# Side-chain swaps in a minibinder against a DUF306 domain-containing protein

An arginine stood out on the target, a DUF306 domain-containing protein from Erythrobacteraceae, because it faced both acidic and basic side chains of a 63-residue minibinder. The surrounding site, formed mostly of strands, included two aspartates and a patch of leucine and valine.

Target sequence: MLHHTAARAALLLATITPILGACETLPDMAHPLTGATWRLTDIDTSGSSTRLTPALSERHTITFEDGGRASLQLDCNRGNASWSAQDPRAGAGSITIGPVASTRALCPQPSFGEQLASGLSGAERYTLLLDGRRLVIEADGIAFTFSAF

Starting binder sequence: NDDDFDFDDVAGMSPEERIRFLQRIIARSKAGKLARFLFYRVKRRNADDDDDFELLLEYLKNQ

Predicted structure:
Amino acid sequence: MLHHTAARAALLLATITPILGACETLPDMAHPLTGATWRLTDIDTSGSSTRLTPALSERHTITFEDGGRASLQLDCNRGNASWSAQDPRAGAGSITIGPVASTRALCPQPSFGEQLASGLSGAERYTLLLDGRRLVIEADGIAFTFSAF
Amino acid sequence: NDDDFDFDDVAGMSPEERIRFLQRIIARSKAGKLARFLFYRVKRRNADDDDDFELLLEYLKNQ
Repeated sequence: MLHHTAARAALLLATITPILGACETLPDMAHPLTGATWRLTDIDTSGSSTRLTPALSERHTITFEDGGRASLQLDCNRGNASWSAQDPRAGAGSITIGPVASTRALCPQPSFGEQLASGLSGAERYTLLLDGRRLVIEADGIAFTFSAF
Repeated sequence: NDDDFDFDDVAGMSPEERIRFLQRIIARSKAGKLARFLFYRVKRRNADDDDDFELLLEYLKNQ
């Protein structure tokens, strides 16, 4: 009874709802910042360019999760923050990252965890490049460049 | 138009040619702060790093 009614009603009135809705409900595309671990490779300012070694890059990461939580590795420390970002236009958009809550151990030098955590709280824009394998976050006159892992 | 920034067209450039090419594009495009940061990075490494060069070129094409 129900399937007969639904089948005939769907054919007759499926002008709008079941088929278009089903097609339009293809799995939501996650924000392209999610789904990867981002390893910090470069810190650039107006007068300085610093490249992290591969070993340092592996210990300086951010991961963006659906639902607005970001997890950070900050050298020997770990942190978390809130995040929100626009959908990209030409690979770029605005981003907000809240204050980073982290552990506070003293890490052996060289270490970039405090720079990363404090800098990211000033994040303003993100740019995805090289087919989404590179990410740049601009924050208060600093550019943080990451590679996807 | 799309061929102006084709990576194949620029792949054989010397470091000096890369620098002049980037300076010209940055001047035309009213490039913002990020382009200047990335260009400084390219210059620091004497335009010898293909990844830095490609990263900046793609950024400029998307402007």

All complexes described here were modelled, so every binding outcome was a prediction rather than a measurement.

Initially, the binder's second helix presented Leu34, Phe37, Tyr40, Arg41 and Arg45 to the site. Its Asp49 and Asp52 paired with the target's arginine, Arg51, while its third helix covered target Leu129 and Leu130. Each candidate was compared with the baseline, the best design up to that point.

## Ala47Gly, Asp51Glu and Glu58Asp

Together, these swaps were predicted to stabilize the complex and became the baseline. In the third helix, the longer Glu51 gained a salt bridge to target Arg134, a plausible source of the improvement. Binder Asp58 kept the hydrogen bond to the backbone of target Leu130, while loop position 47 made no lasting contact before or after.

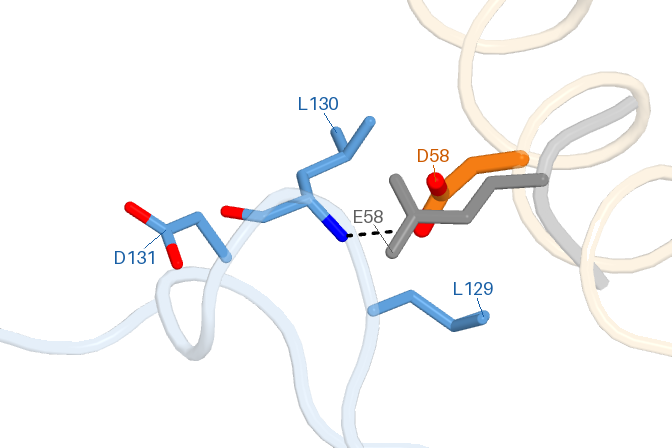
Glu58Asp beside target Leu129 and Leu130, with the old side chain gray, the new one orange and target residues blue. Each close-up shows one of several predicted models, with close polar atoms joined by dashes; the description keeps to bonds found in a majority of the models.

## Leu34Glu, Phe37Trp and Arg41Val

This candidate was predicted to destabilize the complex greatly and had no reliable pose. Valine could not reproduce Arg41's salt bridges to target Asp42 and Asp44, and glutamate put negative charge where Leu34 had touched target Val136 and Glu138. The bulkier tryptophan may also have contributed.

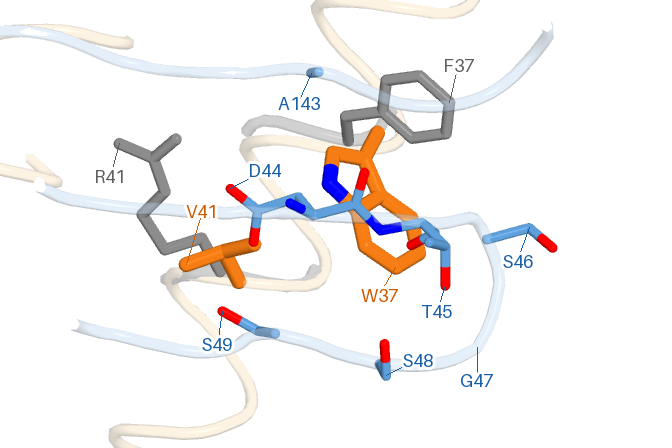
Phe37Trp and Arg41Val, overlaid on the earlier pose, near target Asp44 and Thr45.

## Leu34Lys and Glu51Asp

Strong destabilization was predicted for this pair, and the binder could not be placed confidently. Aspartate at position 51 had been accommodated in the starting binder, so suspicion fell on lysine, a charged replacement for leucine against target Val136.

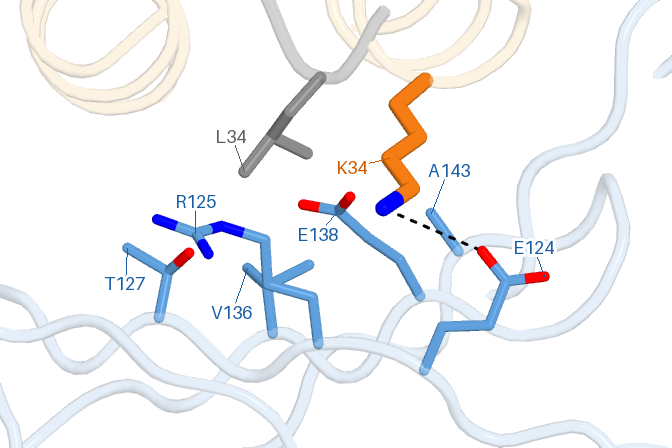
Leu34Lys near target Thr127, Val136 and Glu138.

## Lys33His, Arg44Lys and Arg45Leu

These second-helix swaps were predicted to destabilize the complex severely, leaving its arrangement uncertain. Binder Lys33 and Arg44 had only grazed the target, whereas Arg45 had hydrogen-bonded to target Ser49 and rested against Arg51. Losing that long polar side chain was a possible cause.

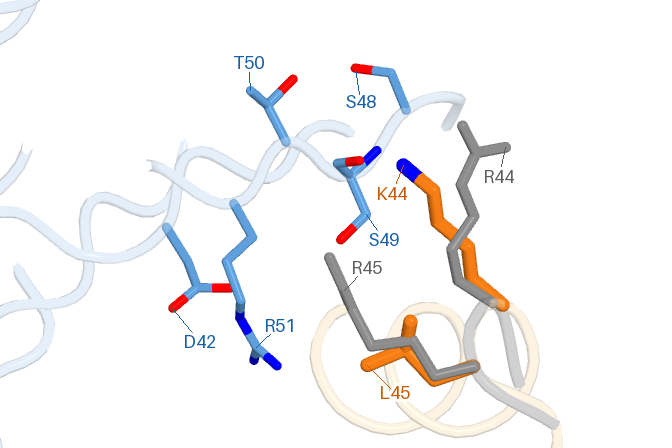
Arg45Leu and Arg44Lys, overlaid on the earlier pose, near target Ser49 and Arg51.

## Phe37Gly and Arg41Gln

A large loss of predicted stability followed these swaps, with no dependable pose. Glycine removed the ring lying against target Thr45 and Ala143 and may have loosened the helix. Neutral glutamine could not form salt bridges with the target's aspartates.

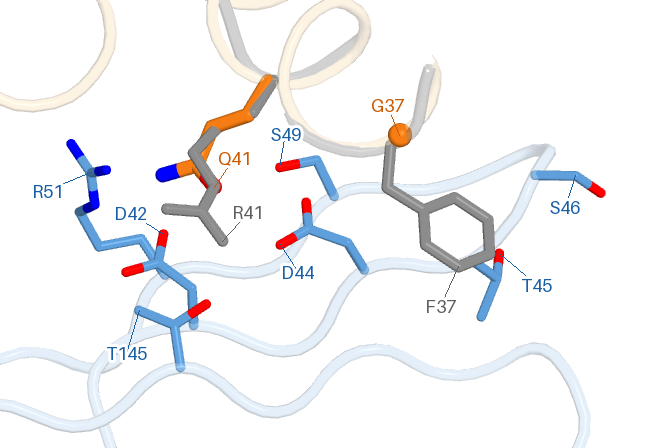
Arg41Gln and Phe37Gly, overlaid on the earlier pose, near target Asp42, Asp44 and Thr45.

## Phe37Leu and Leu55Met

This pair was predicted to stabilize the complex and was carried forward. Binder Leu37 touched only target Thr45, so the ring's broader coverage appeared dispensable. Met55 retained contact with target Leu129, Leu130 and Arg134 and also reached Thr145, suggesting that a longer, flexible hydrophobic chain fitted better. Binder Glu51 added a salt bridge to target Arg133. Neither swap could be credited alone.

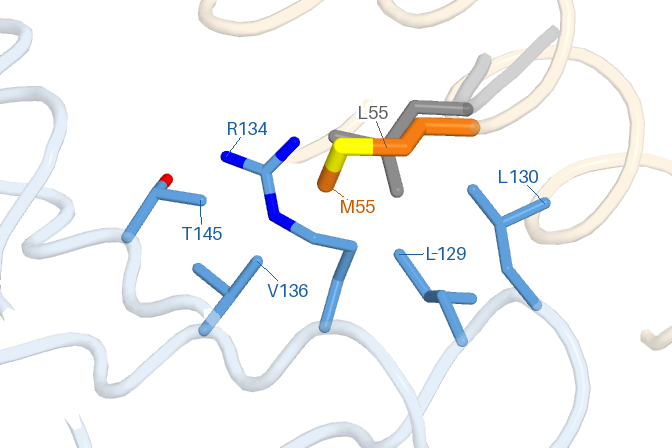
Leu55Met among target Leu129, Leu130, Arg134 and Thr145.

## Glu54Tyr and Asp58Asn

Predicted stability hardly changed with these swaps, and the baseline stood. Binder position 54 merely brushed target Leu130 with either side chain. Asn58 preserved the hydrogen bond to that leucine's backbone, an interaction that needs no charge.

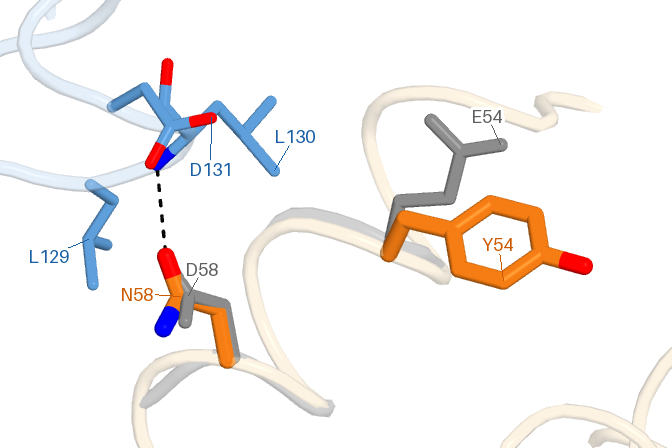
Asp58Asn and Glu54Tyr beside target Leu129 and Leu130.

## Arg45Gln, Glu51Gln and Met55Gln

The three glutamines were predicted to destabilize the complex markedly. Binder Gln45 scarcely reached target Arg51, Gln51 traded its salt bridges for a hydrogen bond to target Arg134, and Gln55 lost contact with target Arg134 and Thr145. Weaker charge pairing and poorer packing may both have mattered.

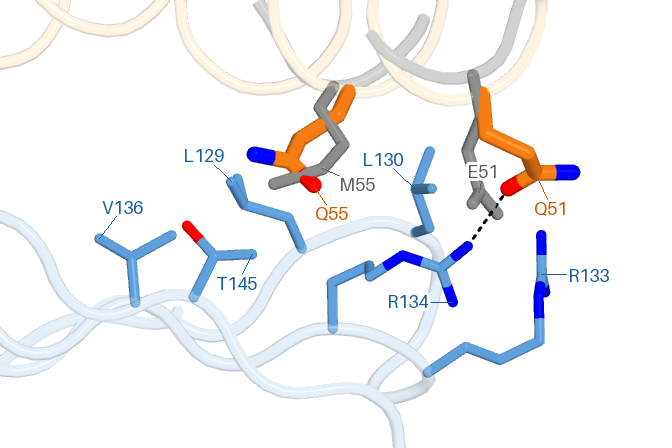
Met55Gln and Glu51Gln near target Arg133, Arg134 and Thr145.

## Arg41Tyr and Arg44Asp

With these swaps, the complex was predicted to be far less stable, and no credible pose emerged. Tyrosine removed the positive charge facing target Asp42 and Asp44. The new aspartate, replacing an arginine that had touched target Ser49, may have added repulsion near that acidic pair.

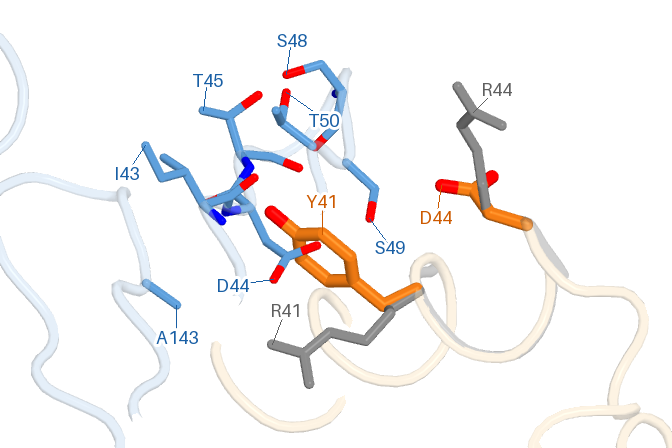
Arg41Tyr and Arg44Asp, overlaid on the earlier pose, near target Asp44 and Ser49.

## Leu37Asn, Arg41Lys and Asp52Ile

This combination was predicted to destabilize the complex sharply, leaving the binder's placement unresolved. Lysine kept the charge at position 41 but lacked arginine's broad hydrogen-bonding group. Its effect could not be separated from making position 37 polar or removing Asp52's salt bridge to target Arg51.

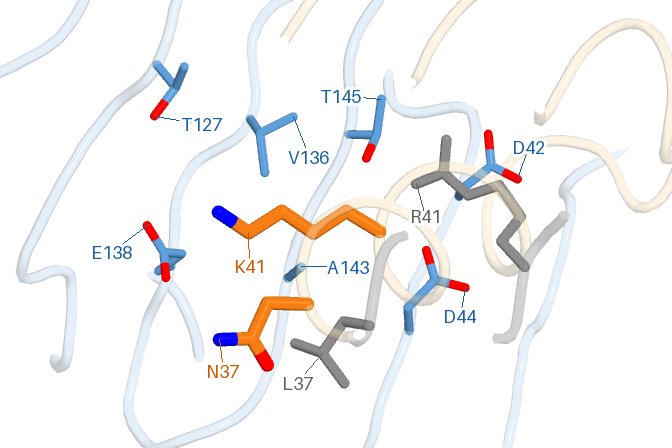
Arg41Lys and Leu37Asn, overlaid on the earlier pose, near target Asp42, Asp44 and Thr145.

## Leu34Lys and Met55Leu

The prediction for this pair was severe destabilization, without a trustworthy pose. Leucine had served at binder position 55 in earlier baselines, so the likelier cause was again lysine at position 34. Any attraction to target Glu138 apparently failed to compensate for replacing the hydrophobic partner of target Val136.

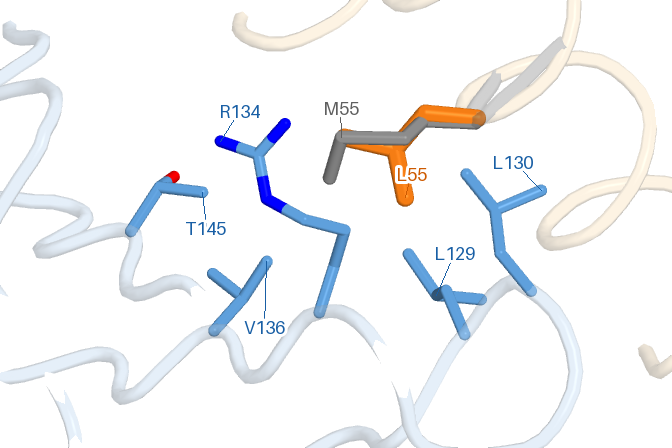
Met55Leu, overlaid on the earlier pose, near target Leu129, Arg134 and Thr145.

## Leu34Phe and Asp52Ser

These swaps were predicted to destabilize the complex. Phe34 added contacts with target Thr127 and Leu129, but Ser52 gave up the salt bridge to target Arg51, and binder Arg41 no longer packed against target Thr145. Either the missing charge or a shift caused by the larger ring could have been responsible.

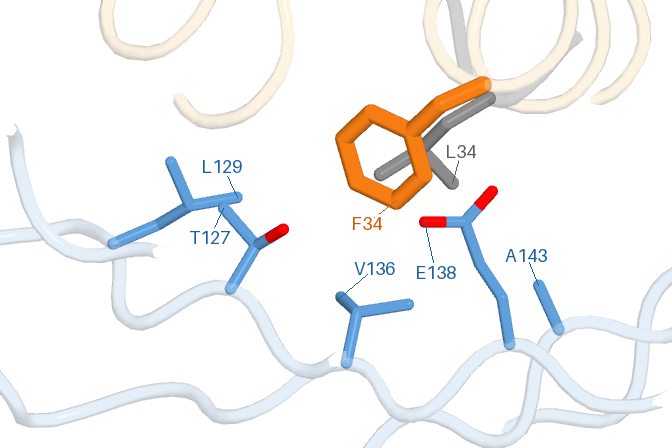
Leu34Phe against target Thr127, Leu129, Val136 and Glu138.

## Glu51Asp and Asp58Glu

Reverting these two positions left predicted stability about level, and the baseline was kept. Binder Asp51 lost the salt bridge to target Arg133 but paired with Arg134, while Glu58 still hydrogen-bonded to target Leu130. In this background, either acid seemed adequate at both positions.

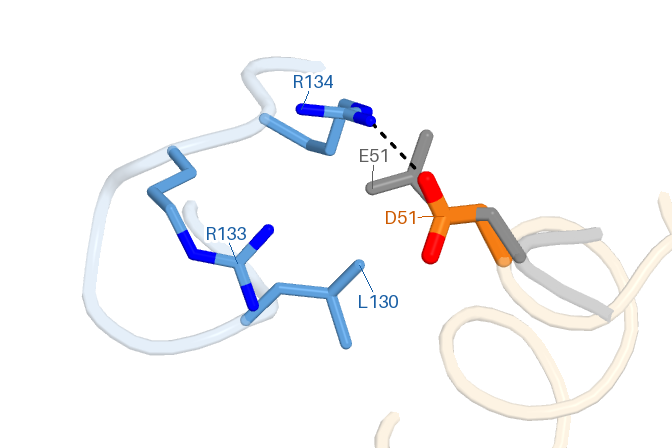
Glu51Asp near target Leu130, Arg133 and Arg134.

## Arg20Lys and Tyr40Asn

This candidate was predicted neither to stabilize nor to destabilize the complex and was not adopted. Position 20, in the first helix, had no persistent target contact. Asn40 lost the tyrosine's packing along target Gly47, Ser48 and Ser49, suggesting that it had contributed little.

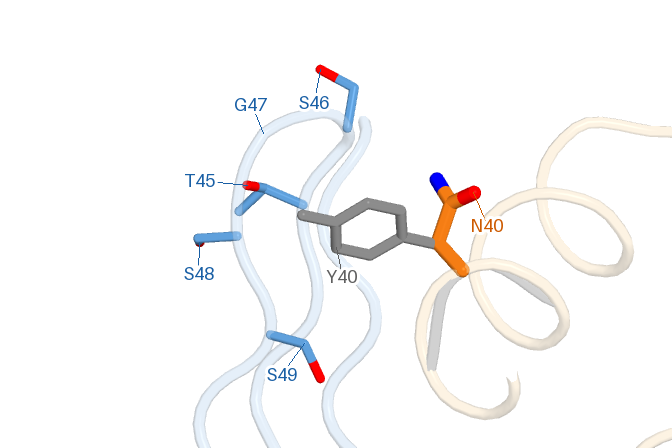
Tyr40Asn beside the target segment from Thr45 to Ser49.

## Tyr40His and Asp52Tyr

No appreciable change in stability was predicted for this pair, so the baseline remained. His40 made no sustained contact. Tyr52 replaced the salt bridge with packing against target Arg51 and Asp42 and a hydrogen bond to the latter, perhaps compensating in a way serine had not.

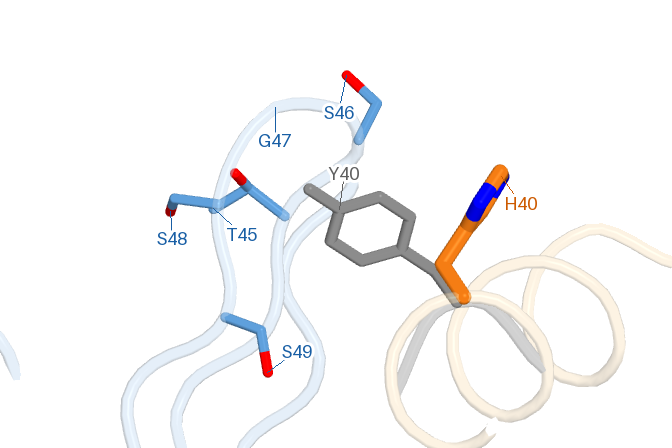
Tyr40His near target Gly47, Ser48 and Ser49.

## Phe5Tyr and Leu37Ile

These swaps had essentially no effect on predicted stability and were not retained. Binder loop position 5 stayed out of the interface. Ile37 touched target Asp44, Ser46 and Ala143 as well as Thr45, but the added contacts brought no evident benefit.

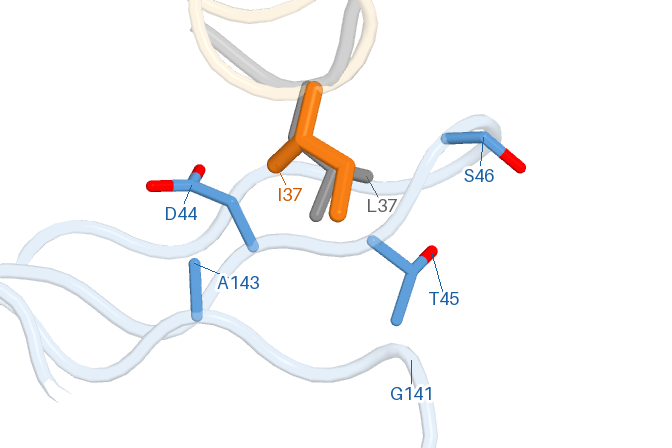
Leu37Ile near target Asp44, Thr45, Ser46 and Ala143.

## Leu37Ile, Tyr40Asp and Glu51Gln

The resulting complex was predicted to be about as stable as the baseline, which stayed in place. Ile37 lay against target Asp44 and Ala143, binder Asp40 lost steady contact, and Gln51 hydrogen-bonded to target Arg134. The salt bridges at binder position 51 thus seemed dispensable here, pointing to positions 45 or 55 in the earlier three-glutamine result.

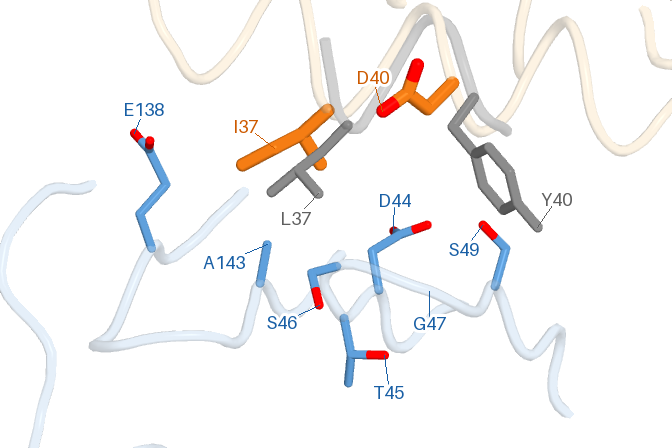
Leu37Ile and Tyr40Asp near target Asp44, Gly47 and Ala143.

## Leu37Val, Arg41Trp and Arg45Gln

This set was predicted to destabilize the complex heavily and yielded no convincing pose. Tryptophan could not replace the ionic pairing with target Asp42 and Asp44, although the shorter side chains at binder positions 37 and 45 may also have cost packing.

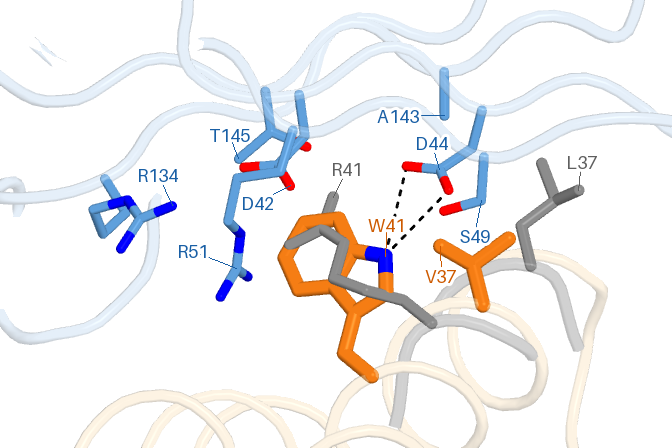
Arg41Trp and Leu37Val, overlaid on the earlier pose, near target Asp42, Asp44 and Thr145.

## The resulting design

The best design carried Phe37Leu, Ala47Gly, Asp51Glu, Leu55Met and Glu58Asp. It was predicted to form a far more stable complex than the starting binder, with a confidently modelled interface.

Final binder sequence: NDDDFDFDDVAGMSPEERIRFLQRIIARSKAGKLARLLFYRVKRRNGDDDEDFEMLLDYLKNQ

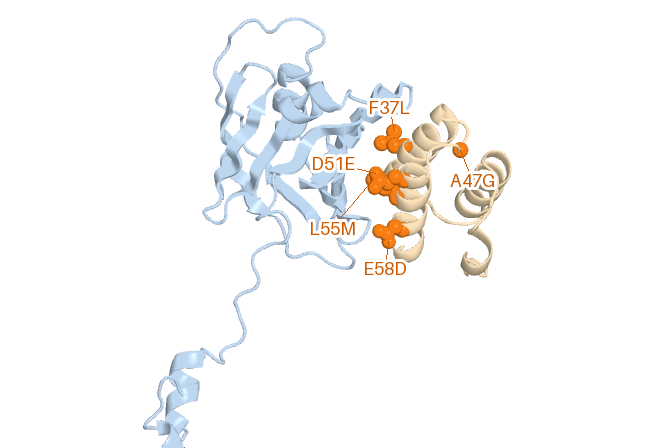
The final complex, with the target pale blue, the binder pale orange and side chains differing from the start as orange spheres.

The predictions favored arginine at binder position 41, pairing with target Asp42 and Asp44, and leucine at position 34, against target Val136. Every candidate that replaced Arg41 or Arg45, or put a charge at position 34, fared far worse, although none of these swaps was tested alone. On the third helix, the preference appeared to be for a hydrophobic residue at 55, methionine in the best design, against target Leu129 and Leu130, and for aspartate or tyrosine at 52 to engage target Arg51.

Binder position 37 accepted leucine or isoleucine, positions 51 and 58 accepted acids or amides, and positions 40 and 54 were permissive. The predictions argued against removing the binder's Arg41 or Arg45, leaving target Arg51 without a partner at position 52, or making positions 34, 37 and 55 polar.